# Substitutions in a minibinder against molybdopterin synthase

The target is the catalytic subunit of molybdopterin synthase from Alphaproteobacteria, an enzyme of molybdenum cofactor biosynthesis. Its site spans a helix, strands and loops, where it meets helices 2 and 3 of a 93-residue minibinder.

Target sequence: MIKISIQNEEFDVTAEIKQLSSKSIGAIATFCGMVRDSSKDSSLISLTLEHYPGMSEATLEEIAQKAKKEWPIDSITIVHRVGRLKPEEMIVFVGCASAHRHAAFDGCQYIMDYLKTDAPFWKAEETKGGRTWVSERENDKAAKKRWHLEESN

Starting binder: QEEEEEELEEKNYKRFRKLLKEVFEELKEKKEEFEEALRRGDEDDKGANERLFEAFKKMRNKLFKFIKKHFKNEKVIREAYKEFKKVFKKLLQ

The predicted pose of the binder on its target:
Amino acid sequence: MIKISIQNEEFDVTAEIKQLSSKSIGAIATFCGMVRDSSKDSSLISLTLEHYPGMSEATLEEIAQKAKKEWPIDSITIVHRVGRLKPEEMIVFVGCASAHRHAAFDGCQYIMDYLKTDAPFWKAEETKGGRTWVSERENDKAAKKRWHLEESN
Amino acid sequence: QEEEEEELEEKNYKRFRKLLKEVFEELKEKKEEFEEALRRGDEDDKGANERLFEAFKKMRNKLFKFIKKHFKNEKVIREAYKEFKKVFKKLLQ
Repeated sequence: MIKISIQNEEFDVTAEIKQLSSKSIGAIATFCGMVRDSSKDSSLISLTLEHYPGMSEATLEEIAQKAKKEWPIDSITIVHRVGRLKPEEMIVFVGCASAHRHAAFDGCQYIMDYLKTDAPFWKAEETKGGRTWVSERENDKAAKKRWHLEESN
Repeated sequence: QEEEEEELEEKNYKRFRKLLKEVFEELKEKKEEFEEALRRGDEDDKGANERLFEAFKKMRNKLFKFIKKHFKNEKVIREAYKEFKKVFKKLLQ
């Protein structure tokens, strides 16, 4: 099973985890991406996420299909929100279900790493100073620190 | 038929690159204009940011419309989108 949903509405993580469960599943690895206030003056009012419809869904489907090809993963769920989100709201849920924990963890991390680099999302931050599109430099640095270890983290 | 479609896609990709260059120059000029208005006191930070935000959004949508209208091959669409994001990254730096 591969479930891809790009949606405005909130999602229920517990319900998504239950949909990934079956008697043959030994592990479910999950990731939840959150809106955090990373501004220097801690004044984030909202984060707006926009996407390229059609291409976004196809890109996420391809990432999930490749994860299932690389590891023995039974089911994958990706739910990604778009629209205006507030601090502490969830942006994205990724769930990977497998008989084996290493496949679940690796699949989940693989999906998040490729989602961050390949998925066509645009982010705009709202503060008292108005709305600004998020710098690609900021996004590139965050992705590098998690995956490519450009710095010794 | 395939040769004609390939030739049309190549022509449209050249048109896309030309449009991308025009958008880059226009946004660069608008950025300079809004920054000058801020320095003169004709605009505050919020006003300048909102005007630049809308200018970027308008030009992004123009490029999205071009891609959607003129390209059918998903590989070509992704390549055009990647070039587009690269240009916007330069503008936001």

All structures and binding outcomes here are computational estimates, and none has been measured. Each trial modifies the working design, the best so far, and is compared with it. Both chains start with an E50, so each mention specifies the chain.

## Trial 1: E54D+E74I

With E54D+E74I, affinity will probably stay about the same. In helix 2, D54 keeps the salt bridge to target R131. In helix 3, E74 only grazes target A58, whereas I74 rests against target M55 and A58. The added nonpolar contact brings no evident benefit, and neither substitution is kept.

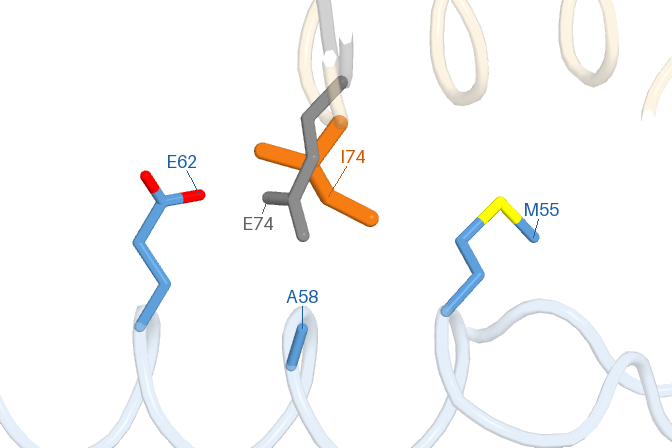
E74I near target M55, A58 and E62, with the old side chain gray, the new one orange and target residues blue. Dashes in these pictures mark polar contacts in a single prediction; the description keeps to bonds found in a majority of the models.

## Trial 2: E74L+Y81H

Predicted affinity following E74L+Y81H increases. L74 lies against target M55 and A58. H81, also in helix 3, gives up tyrosine's contact with target P120 but retains the hydrogen bond to target W122. Binder I77 gains contact with target Y52 and M55, and binder R78 bonds to target T59. Since I74 makes similar contacts without a gain, the smaller ring at 81 may help the helix settle, though neither substitution is isolated. Both enter the working design.

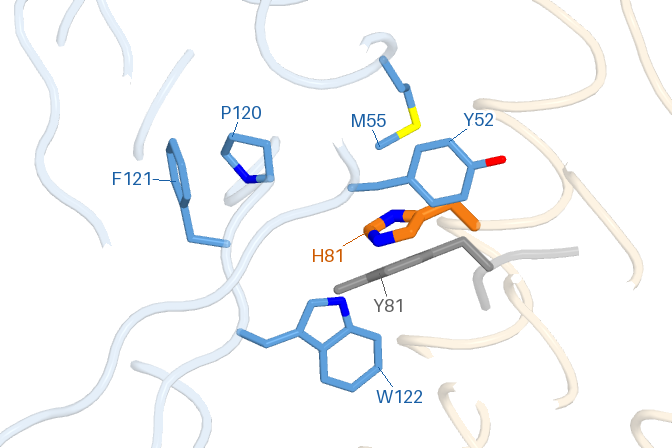
Y81H with target Y52, M55, P120, F121 and W122.

## Trial 3: K57S+I67M

The computed verdict on K57S+I67M is improved binding. In helix 2, S57 trades lysine's salt bridge to target E50 for a hydrogen bond to target W133, while M67 touches target Y52 as isoleucine does. Binder F56 now reaches target W122, though binder F53 loses its backbone bond to target W133. A small polar residue may suit the space beside that tryptophan. Both substitutions are carried forward.

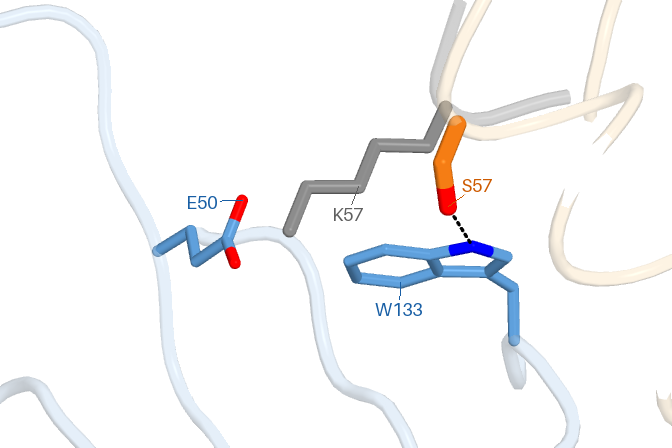
K57S with target E50 and W133.

## Trial 4: F64N+F84K

With F64N+F84K, affinity will probably decrease. Both phenylalanines, one from each helix, lie against target W122. N64 touches only target Y52, K84 makes no stable contact, and binder H81 loses its bond to W122. Polar replacements likely leave the large indole ring poorly covered. The pair is dropped.

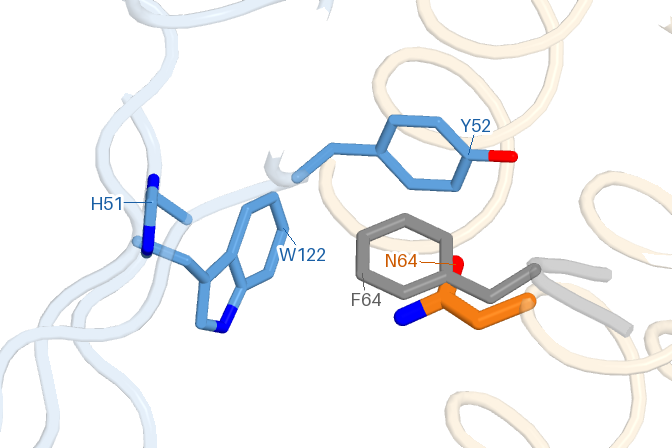
F64N with target H51, Y52 and W122.

## Trial 5: R60K+L92F

Modelled affinity following R60K+L92F is roughly maintained. In helix 2, K60 preserves arginine's salt bridge to target E50 and its contact with both target tryptophans. At the end of helix 3, F92 loses leucine's hold on target W133, V134 and S135, which suggests this edge is forgiving. The working design is unchanged.

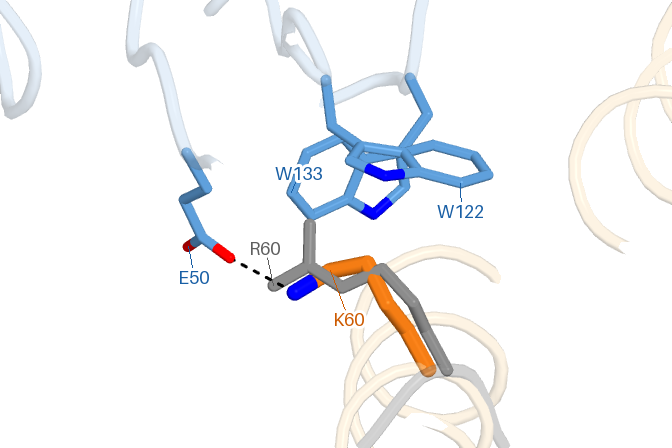
R60K with target E50, W122 and W133.

## Trial 6: F56Y+M67Y

The predicted verdict on F56Y+M67Y is greatly reduced binding. Y56 keeps target W133 but loses W122, while Y67 still meets target Y52. Binder H81 and K85 lose their hydrogen bonds to target W122 and the F121 backbone, respectively. The extra bulk in helix 2 may unsettle neighboring helix 3. Neither substitution is kept.

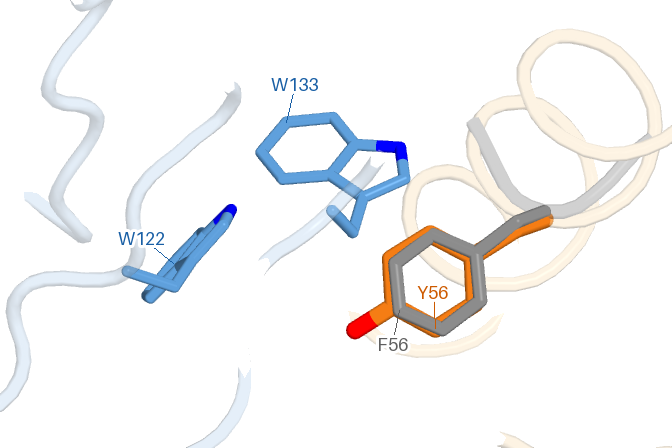
F56Y with target W122 and W133.

## Trial 7: E50Q+H81L

With binder E50Q+H81L, affinity will probably fall sharply. Binder E50, in helix 2, forms a salt bridge with target R131 and hydrogen-bonds to its backbone, whereas Q50 merely brushes it. L81 retains nonpolar contacts, but its side chain cannot hydrogen-bond to target W122. Polar anchors vanish on both helices, and either loss could matter. The pair is discarded.

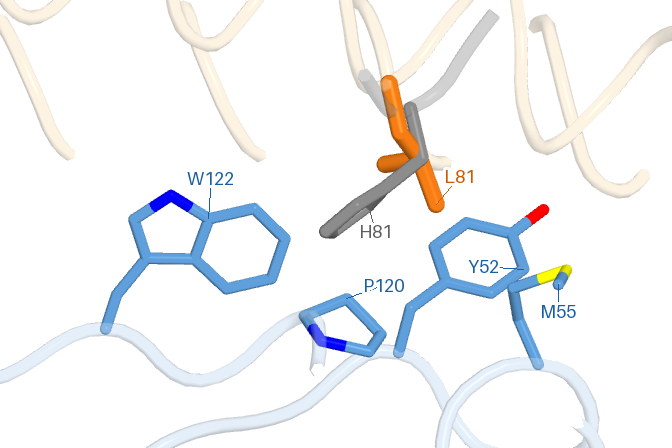
H81L with target Y52, M55, P120 and W122.

## Trial 8: F64R+L92W

Computed affinity following F64R+L92W decreases greatly. R64 bonds to the target H51 backbone but abandons phenylalanine's contacts with target Y52 and W122. W92 touches target W133 and V134 but not S135, and binder H81 again loses its bond to W122. Together with trial 4, this suggests that position 64 needs a nonpolar ring. The working design stays.

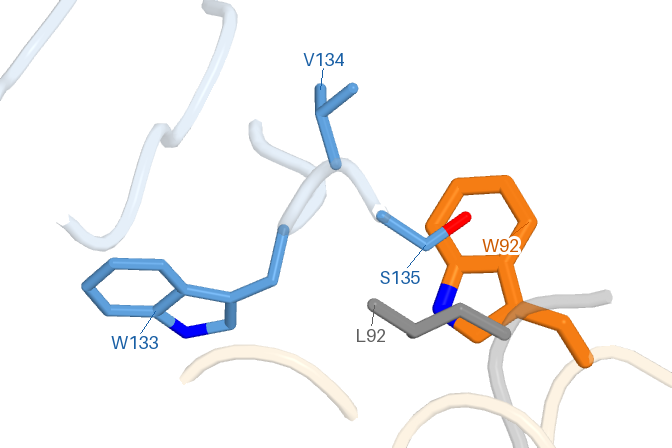
L92W with target W133, V134 and S135.

## Trial 9: N49R+R78V

The modelled verdict on N49R+R78V is reduced binding. In helix 2, R49 touches target G129 but lacks asparagine's bond to that backbone and its contact with target T132. V78 stays against target M55 without the salt bridge to target E62. Neither lost polar interaction is replaced, which may explain the decline. Both substitutions are dropped.

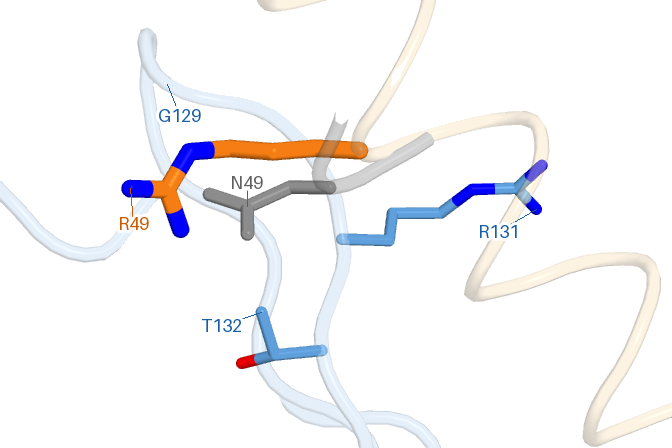
N49R with target G129, R131 and T132.

## Trial 10: R60K+R78Q

With R60K+R78Q, affinity will probably increase. K60 again preserves arginine's main contacts. Q78 remains against target M55 and replaces the salt bridge with hydrogen bonds to target T59 and E62, while binder L74 regains target A58. R60K is part of a neutral pair in trial 5, so the amide's fit to the target helix is the likelier cause, though it is not tested alone. Both join the working design.

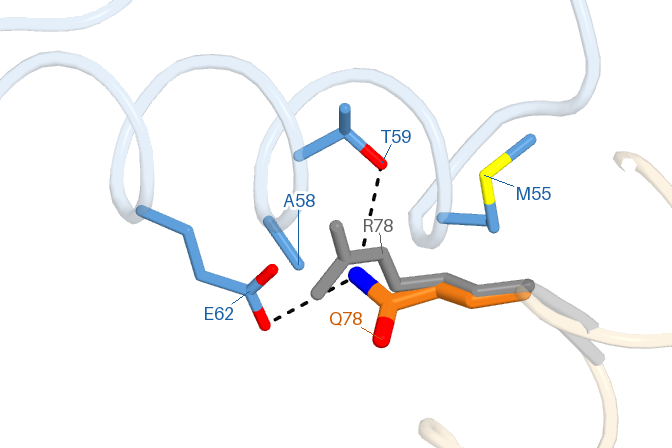
R78Q with target M55, A58, T59 and E62.

## Trial 11: E50N+F56M

Predicted affinity following binder E50N+F56M is about the same. N50 loses the salt bridge but keeps the backbone bond to target R131. M56 touches target W133 but not W122. Charge at binder position 50 thus seems dispensable, and since Y56 also loses W122, that lost contact alone is unlikely to explain trial 6. Neither substitution is adopted.

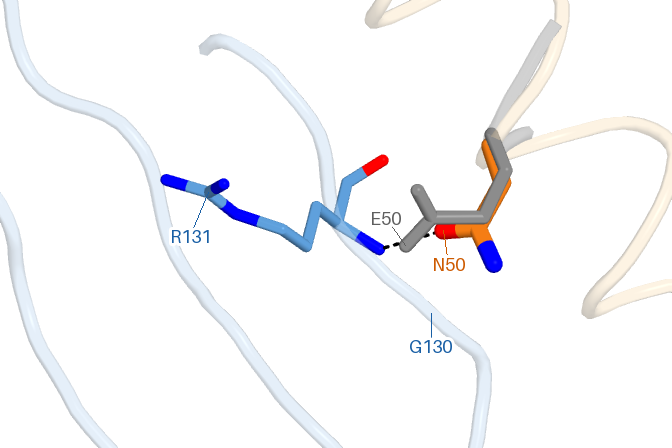
Binder E50N with target G130 and R131.

## Trial 12: E50T+F53L

The computed verdict on binder E50T+F53L is much weaker binding. T50 hardly reaches target R131 and, unlike N50, misses its backbone. One turn along helix 2, L53 keeps target R131, T132 and W133 and gains a backbone bond to W133, but loses phenylalanine's reach to target A124. Both smaller residues may loosen the grip on these strands. The pair is dropped.

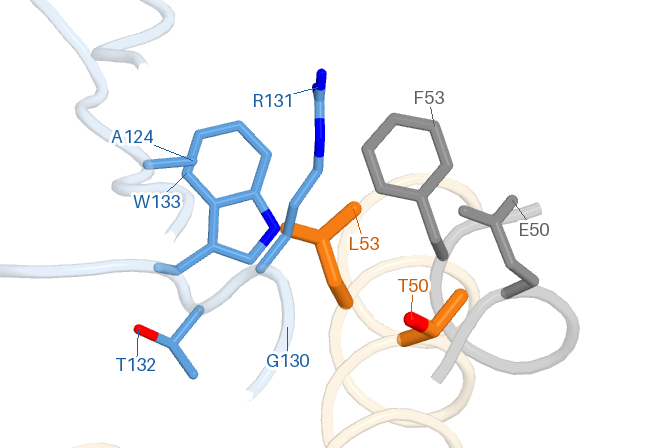
Binder F53L+E50T with target A124, G130, R131, T132 and W133.

## Trial 13: E50N+L92I

With binder E50N+L92I, affinity will probably stay put. N50 again holds the target R131 backbone, and I92 matches leucine's contacts with target V134 and S135. A new salt bridge from binder K89 to target E136 brings no evident gain. The working design is unchanged.

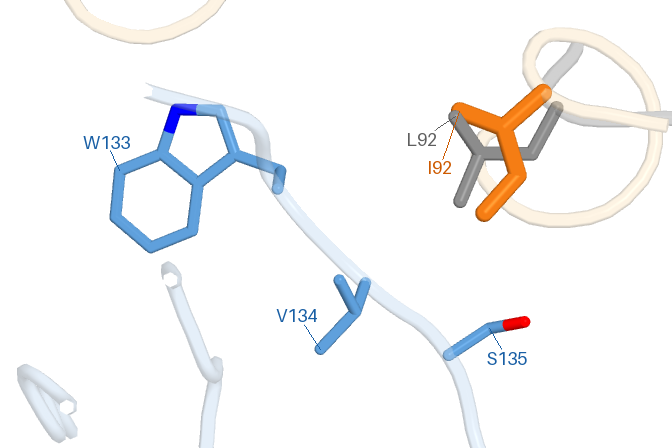
L92I with target W133, V134 and S135.

## Trial 14: F53H+H81Q

Modelled affinity following F53H+H81Q drops steeply. The smaller, more polar H53 loses target A124 and T132. Q81 only skims target Y52 and P120, giving up M55 and W122, and binder L74 also leaves M55. A flexible amide seems a poor stand-in for the ring, although position 53 may share the cost. Neither substitution is kept.

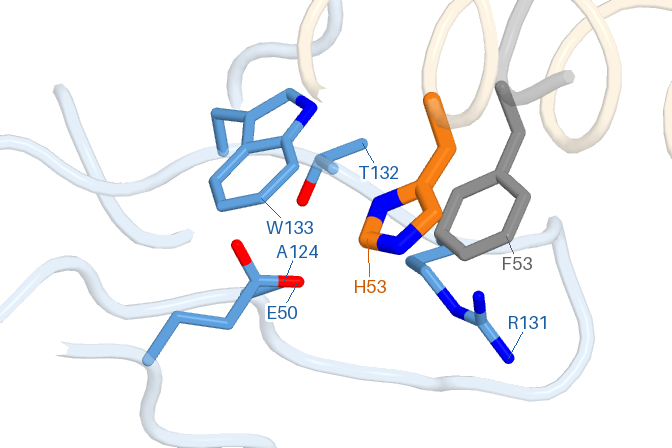
F53H with target E50, A124, R131, T132 and W133.

## Trial 15: K46Q+N49Y

The predicted verdict on K46Q+N49Y is greatly reduced binding. In helix 2, Q46 touches target G129 as lysine does. Y49 keeps target T132 but loses the G129 backbone bond, and binder E50 loses its bond to the target R131 backbone. The bulky ring may hold the helix away from this glycine-rich loop. The pair is discarded.

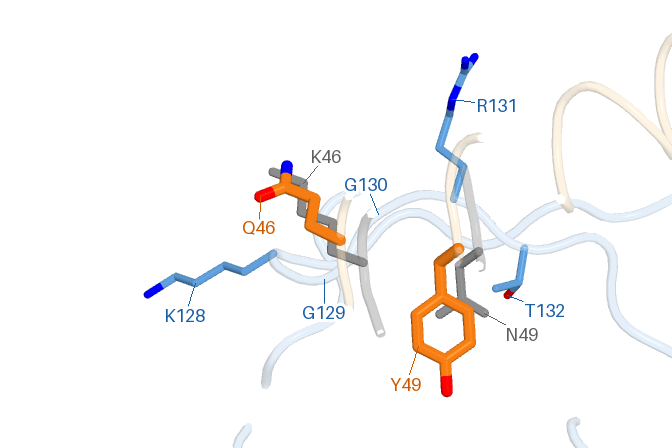
N49Y+K46Q with target K128, G129, G130, R131 and T132.

## Trial 16: N49D+L92F

With N49D+L92F, affinity will probably decrease. D49 loses the target G129 backbone bond, and F92 makes only faint contact with target S135. Given L92F's part in neutral trial 5, N49D is the likelier cause. Aspartate matches asparagine in size but lacks its hydrogen-bond donor. Neither substitution is kept.

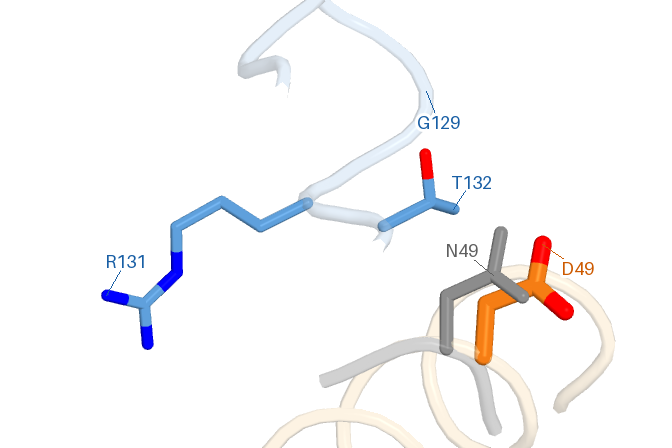
N49D with target G129, R131 and T132.

## What the target wants from a binder

The best design, from trial 10, carries K57S+I67M+E74L+Y81H+R60K+R78Q. Its modelled interface is confident, and its predicted binding is far better than the starting binder's.

Final binder: QEEEEEELEEKNYKRFRKLLKEVFEELKEKKEEFEEALRRGDEDDKGANERLFEAFSKMKNKLFKFMKKHFKNLKVIQEAHKEFKKVFKKLLQ

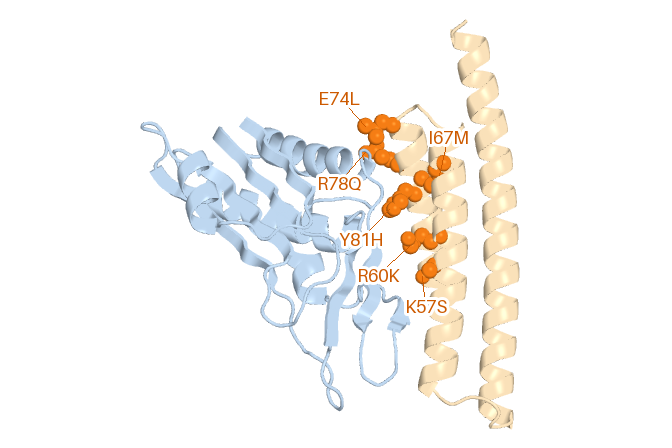
The final complex, with the target pale blue, the binder pale orange and side chains that differ from the start as orange spheres.

The predictions favor nonpolar cover for target Y52, W122 and W133, supplied by binder F53, F56, F64, F84 and the unvaried F88. Binder H81 adds a compact ring that hydrogen-bonds to W122, a bond missing from many variants with weaker predicted binding.

At the target's G129–R131 stretch, they favor backbone hydrogen bonds from asparagine at binder 49 and glutamate or asparagine at binder 50. Along the target helix, they favor binder L74 beside Q78, an amide that reaches target T59 and E62. Binder S57 suits target W133, either lysine or arginine at binder 60 pairs with target E50, and binder 92 appears tolerant.

Because substitutions come in pairs, individual assignments remain inferences. The predictions argue against polar replacements for the central phenylalanines, tyrosines at binder 56 and 67 together, leucine or glutamine at binder 81, and changes at binder 49 or 50 that break the bonds to the target backbone.